Interviewer: A leucine on a strand stands out beside a helix rich in glycine and alanine. This site belongs to the large ribosomal subunit protein uL15 from Gammaproteobacteria, possibly just one domain of it.

The target sequence is AGGTIAAGFDGVEQPLHRRLPKFGFVSLKAMDRAEVRLSELAKVEGDIVTVQTLKDANVINVNVQRVKIMLSGEVTRAVTIGKGIGATKGARSAIEAAGGKFEE

The starting minibinder, 68 residues long, is DNDPEHEAEILRMIAIYVRNMRKALRNGDRAAYYRIRRTAMKYFRDEGVAPRLVRRGVRLFDEVLAAN

Predicted structure:
Amino acid sequence: AGGTIAAGFDGVEQPLHRRLPKFGFVSLKAMDRAEVRLSELAKVEGDIVTVQTLKDANVINVNVQRVKIMLSGEVTRAVTIGKGIGATKGARSAIEAAGGKFEE
Amino acid sequence: DNDPEHEAEILRMIAIYVRNMRKALRNGDRAAYYRIRRTAMKYFRDEGVAPRLVRRGVRLFDEVLAAN
């Protein structure tokens, strides 16, 4: 096929005969956005969830600037969601039902 | 609509509301119980939840209140 330039790296990866690309995903650019599951909020120390506390907990990459919380898993305690963090409608409702709140 | 994954999500939300309502009532916080109930009813309206699921949720909410 035309454009076979990338095939050259095959020789370096001989232990893996599969030649499966490293999943030819063009590396997603270092995304400044991340989706965070409700269950991952448990990894944050303390009750304050911000982009920084999520980074400190290794939930999101250091390059992330925007976070959206997804309804996946469960939230087990009241947490305060810092300014600038979004959520799906279900995730917001679940956080509020647990006694949490969103700062604006 | 009638997506099974959507229905499963709604049932999970009902369980979440019930758990937190029980916690509120165990703490003597009736106001929190009613705030959670309003939160749930708003969510049901916003998501267009099927009436049968709304009734199921409301029945469970009523049962939680009656037990305390």

How do they meet?

Designer: Every structure and binding outcome here is computed, not measured. The binder's first helix runs from that leucine, target Leu71, to target Ala97 and Ala98. Its second helix touches target Lys89, Gly90 and Ala97.

Interviewer: The first step is E9D/R12L/Y17H, all in the first helix. What happens?

Designer: Predicted binding is weaker than for the starting design, our baseline. Binder Glu9 rests on target Leu71, Arg12 hydrogen-bonds to that leucine's backbone, and Tyr17 to target Ser93. The variant has no reliable placement, so its contacts are unknown.

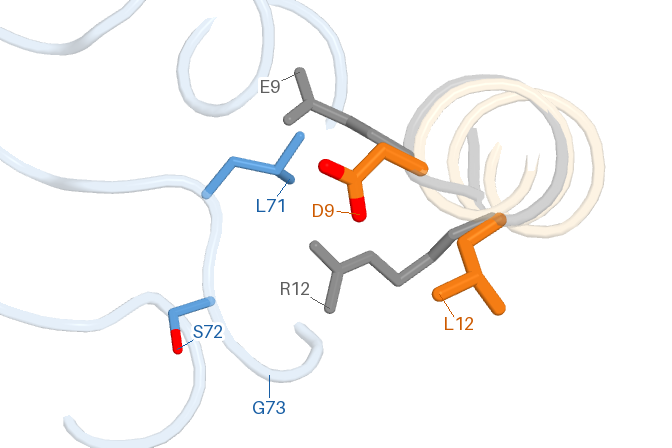
R12L and E9D overlaid near target Leu71, Ser72 and Gly73, with old side chains gray, new ones orange and target residues blue. Throughout, dashed lines are the polar contacts of just the one model drawn; the text goes by what most predictions agree on, which may be fewer bonds.

Interviewer: What about R12Y/Y43D/E47R?

Designer: The calculation disfavors it. In the second helix, binder Tyr43 covers target Lys89 and Gly90, while Glu47 only grazes Lys89. Aspartate offers no ring to cover them, but with Arg12 also replaced and the docking uncertain, the blame can't be assigned.

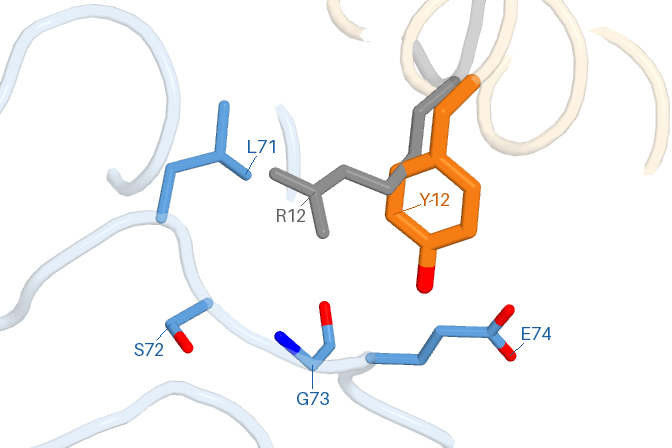
R12Y beside target Leu71 through Glu74.

Interviewer: And I16F/N20Y/D46W?

Designer: Predicted binding weakens. The binder's Ile16 lies on target Ala94 and its Asn20 on Ala97 and Ala98, while Asp46 has no lasting partner. Larger aromatics may crowd the interface, though no dependable structure emerges to show it.

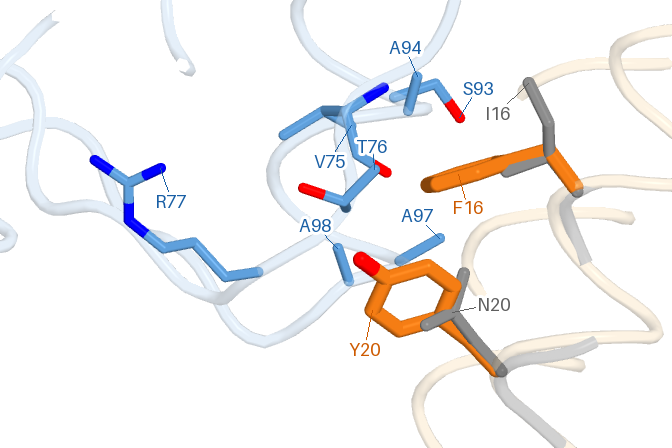
N20Y and I16F near target Ala94, Ala97 and Ala98.

Interviewer: How does Y17N/R19F/D46Y fare?

Designer: It is disfavored by the calculation. Binder Tyr17 reaches target Ser93 and Ala97, and binder Arg19 forms a salt bridge with target Glu74. Asparagine is shorter and phenylalanine uncharged, so either could matter. The variant finds no convincing position.

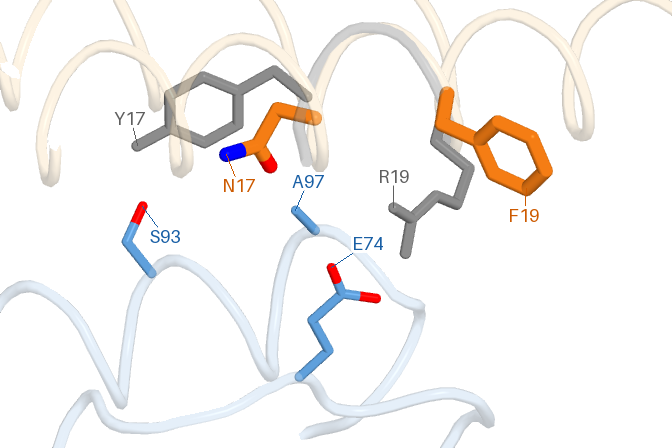
Y17N and R19F with target Glu74, Ser93 and Ala97.

Interviewer: What does N20S do alone?

Designer: It weakens predicted binding, and the binder's placement becomes uncertain. Serine may be too short to cover target Ala97 and Ala98 as asparagine does.

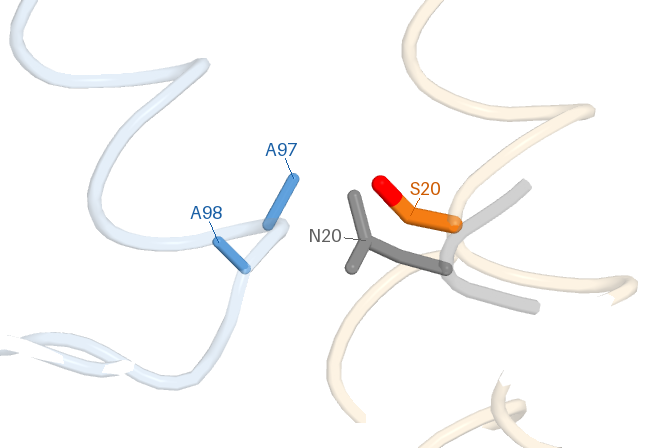
N20S facing target Ala97 and Ala98.

Interviewer: And N20V?

Designer: The calculation disfavors valine, with no trustworthy docking. A hydrophobic side chain might seem to suit the target's alanines, but valine branches close to the backbone and perhaps lacks reach.

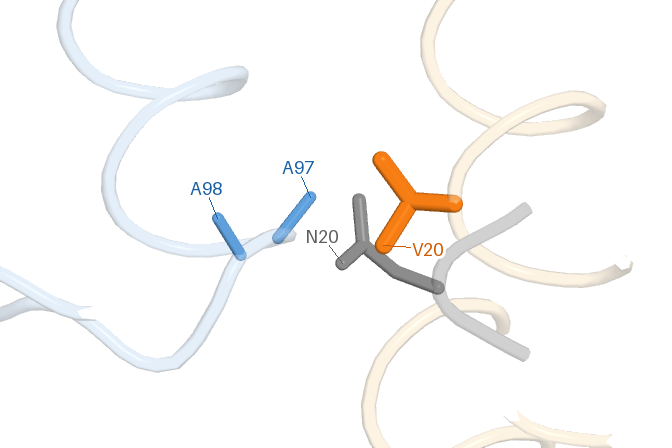
N20V facing target Ala97 and Ala98.

Interviewer: What comes of E9L/M13F/Y43F?

Designer: Weaker predicted binding. Binder Met13 sits centrally, among target Leu71, Gly90, Ser93 and Ala94, where a rigid ring may fit less well than a flexible chain. But Glu9 also loses its charge and Tyr43 its hydroxyl, and the new contacts are unresolved.

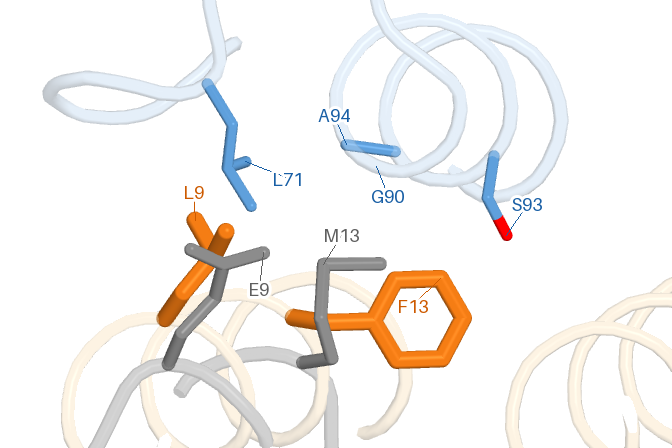
M13F and E9L near target Leu71, Gly90, Ser93 and Ala94.

Interviewer: What about N20H?

Designer: Predicted binding is much stronger, and this becomes the baseline. Binder His20 lies on target Ala97 and Ala98 just as asparagine does, while binder Ile16 loses touch with target Ala94. Those contacts don't explain the gain. Plausibly, a compact, flat ring covers the alanines better than asparagine, serine or valine.

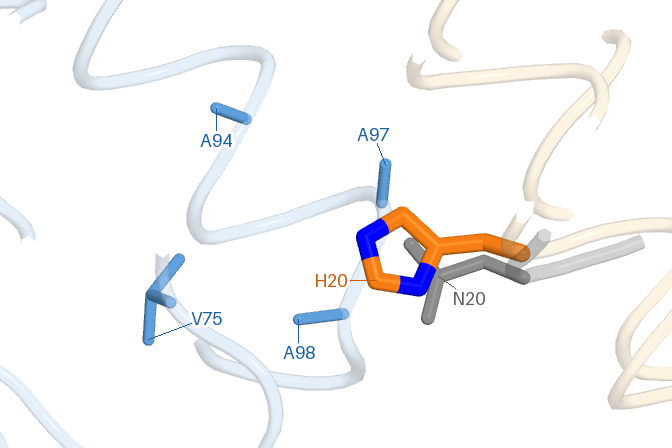
N20H with target Val75, Ala94, Ala97 and Ala98.

Interviewer: With His20 in place, what does E47S do?

Designer: The calculation favors it, so Ser47 joins the baseline. In the His20 design, binder Glu47 leans on target Lys89 and forms a salt bridge with it, whereas serine only brushes it. Exposed salt bridges can contribute little because water competes for both charges, but the contacts don't show why losing this one helps.

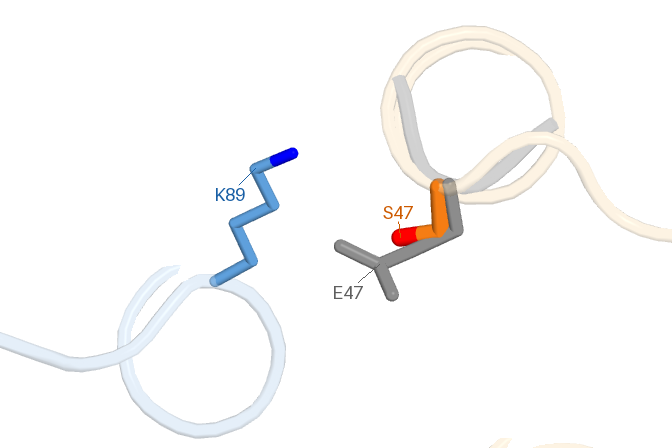
E47S beside target Lys89.

Interviewer: And Y43R?

Designer: Predicted binding is much weaker, with no credible placement. Binder Tyr43 now spans target Lys89, Gly90 and Ser93. Glycine leaves the helix backbone open to a flat ring, and both arginine here and aspartate earlier probably cover it poorly. Arginine may also repel Lys89.

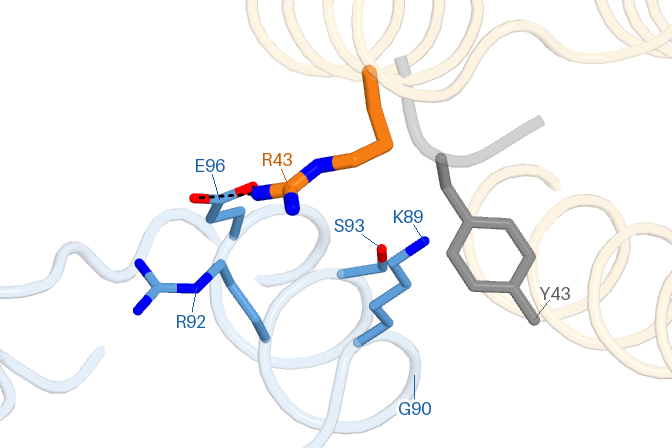
Y43R near target Lys89, Gly90, Arg92, Ser93 and Glu96.

Interviewer: How about R12E/Y17L/R35D?

Designer: It is strongly disfavored by the calculation. In this baseline, binder Arg12 hydrogen-bonds to the backbone of target Gly73, second-helix Arg35 to that of Glu96, and Tyr17 to Ser93. The replacements remove these donors and put acids near the target's glutamates, which may be why no clear docking remains.

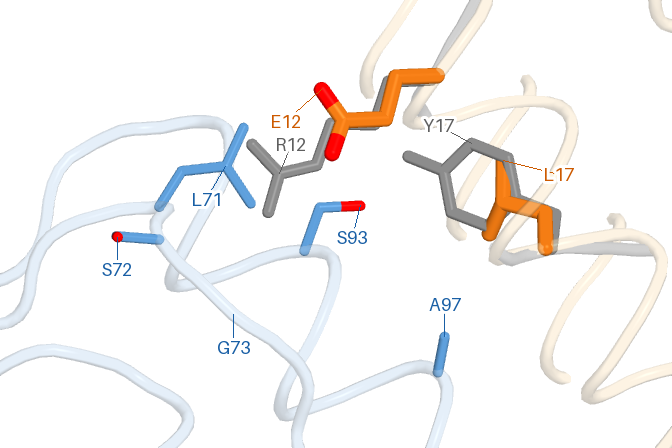
R12E and Y17L near target Leu71, Gly73, Ser93 and Ala97.

Interviewer: What happens with T39V/K42R/D46E, in the second helix?

Designer: Predicted binding is stronger, and all three enter the baseline. Binder Thr39 touches target Ser93, and valine touches Glu96 as well. Binder Lys42 has no steady partner, but arginine forms a salt bridge with target Glu96. Binder Glu46 keeps aspartate's backbone hydrogen bond with target Lys89. The added packing and charge pairing could both help, but no replacement is tested alone.

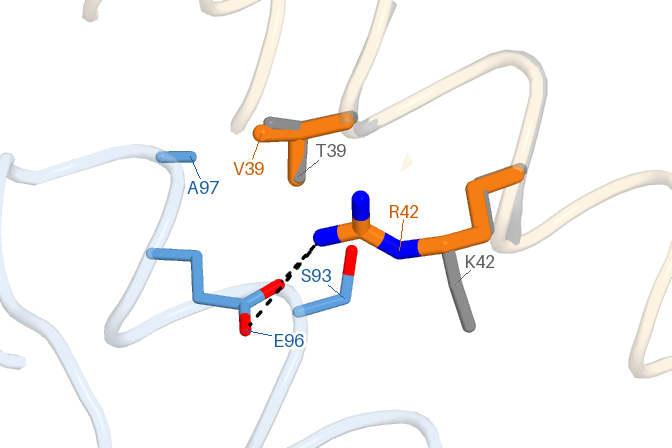
T39V and K42R with target Ser93, Glu96 and Ala97.

Interviewer: And R12M/R19K/H20K?

Designer: The calculation disfavors it. Binder Met12 rests on target Leu71, giving up arginine's bond to Gly73. Lys19 makes a salt bridge with target Glu74, which Arg19 now hardly reaches. Lys20 keeps the alanine contacts and hydrogen-bonds to target Val75's backbone, and binder Val39 gains target Ala97. Losing Arg12 or the histidine ring may outweigh these additions.

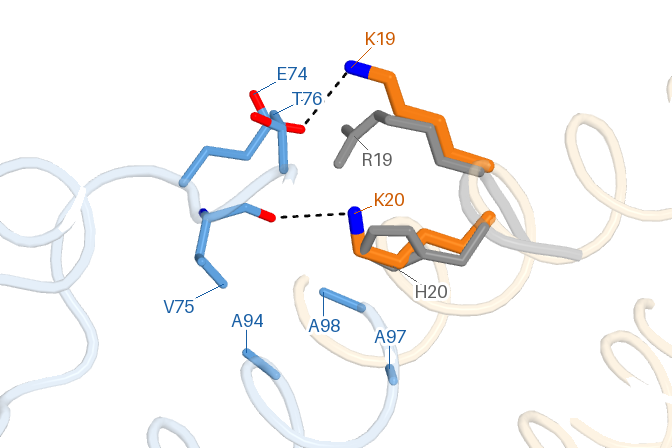
H20K and R19K near target Glu74, Val75, Ala97 and Ala98.

Interviewer: What of E9Y/R19Y/V39L?

Designer: Predicted binding is far weaker. Binder Val39 sits against target Ser93 and Glu96, where leucine may be too long. Tyrosines also replace the binder's charges near target Leu71 and Glu74, and without a settled structure the causes stay entangled.

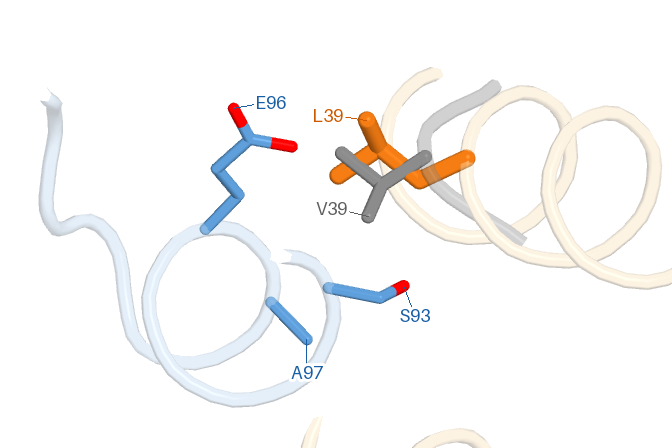
V39L beside target Ser93, Glu96 and Ala97.

Interviewer: How does R35I/I36L/V39D do?

Designer: The calculation strongly disfavors it and cannot place it reliably. Isoleucine cannot make binder Arg35's hydrogen bond, leucine reshapes the side chain resting on target Ala97, and Asp39 could repel target Glu96.

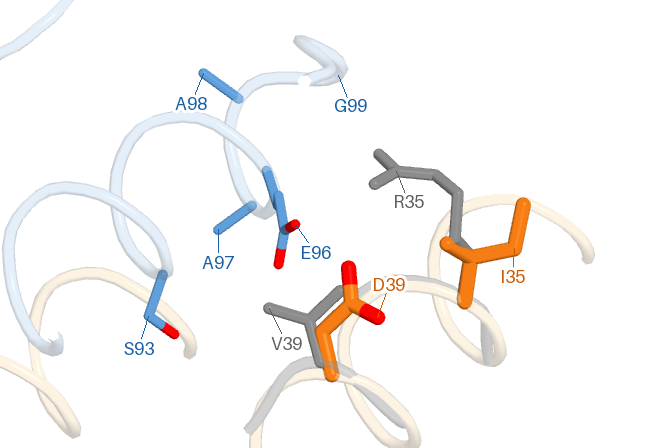
R35I and V39D overlaid along target Ser93 and Glu96 through Gly99.

Interviewer: And M13I/V39R/S47Y?

Designer: Much weaker predicted binding, with the docking in doubt. Branched isoleucine may not follow binder Met13's path between target Leu71 and Ala94. The other replacements add bulk near target Ser93 and Lys89, so crowding is also possible.

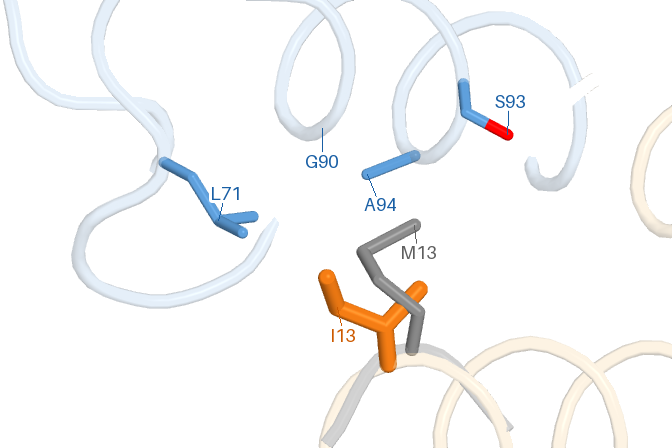
M13I among target Leu71, Gly90, Ser93 and Ala94.

Interviewer: What does E9Q/R35L/I36T give?

Designer: It is heavily disfavored by the calculation, and the binder sits differently. Binder position 9 leaves target Leu71 and finds no stable partner. Position 35 trades its bond to target Glu96 for packing on Glu103, and position 36 moves from target Ala97 to Ile48. The old contacts may help hold the original orientation.

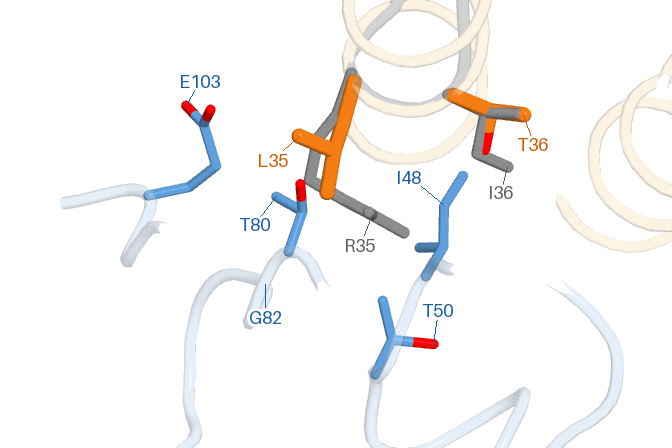
R35L and I36T superimposed near target Ile48, Thr50 and Glu103.

Interviewer: Which design comes out best overall?

Designer: The one carrying N20H/T39V/K42R/D46E/E47S. Its predicted binding is much stronger than at the start, and its interface is modelled with confidence.

Its sequence is DNDPEHEAEILRMIAIYVRHMRKALRNGDRAAYYRIRRVAMRYFRESGVAPRLVRRGVRLFDEVLAAN

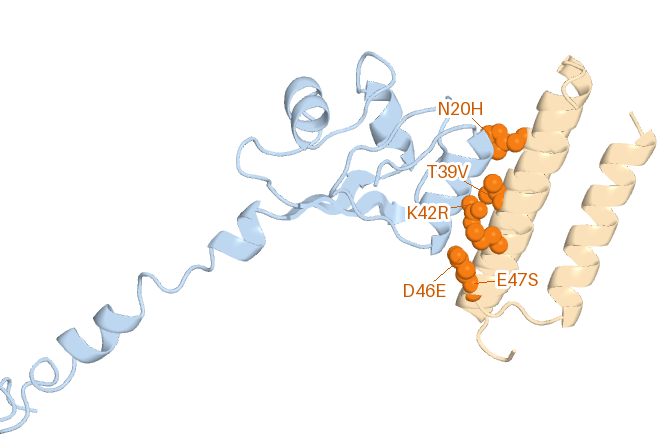
The final complex, with the target pale blue, the binder pale orange and the replaced side chains as orange spheres.

Interviewer: So what does this target want from a binder?

Designer: The predictions favor close coverage of its small helix residues, with polar contacts around them. The clearest single-replacement evidence supports binder His20 over target Ala97 and Ala98, Tyr43 over Lys89 and Gly90, and serine rather than glutamate at binder position 47.

Less certainly, since these change only in groups, they favor flexible Met13 in the centre, Glu9 on target Leu71, Tyr17 bonding to target Ser93, and branched hydrophobic side chains at 36 and 39. Binder Arg12 and Arg35 bond to the target backbone, Arg42 pairs with target Glu96, and Glu46 meets target Lys89.

They argue against short side chains at binder position 20 and arginine at 43, and more tentatively against bulk or charge at 39 and removing the backbone-binding arginines. An extra salt bridge does not by itself mean stronger predicted binding.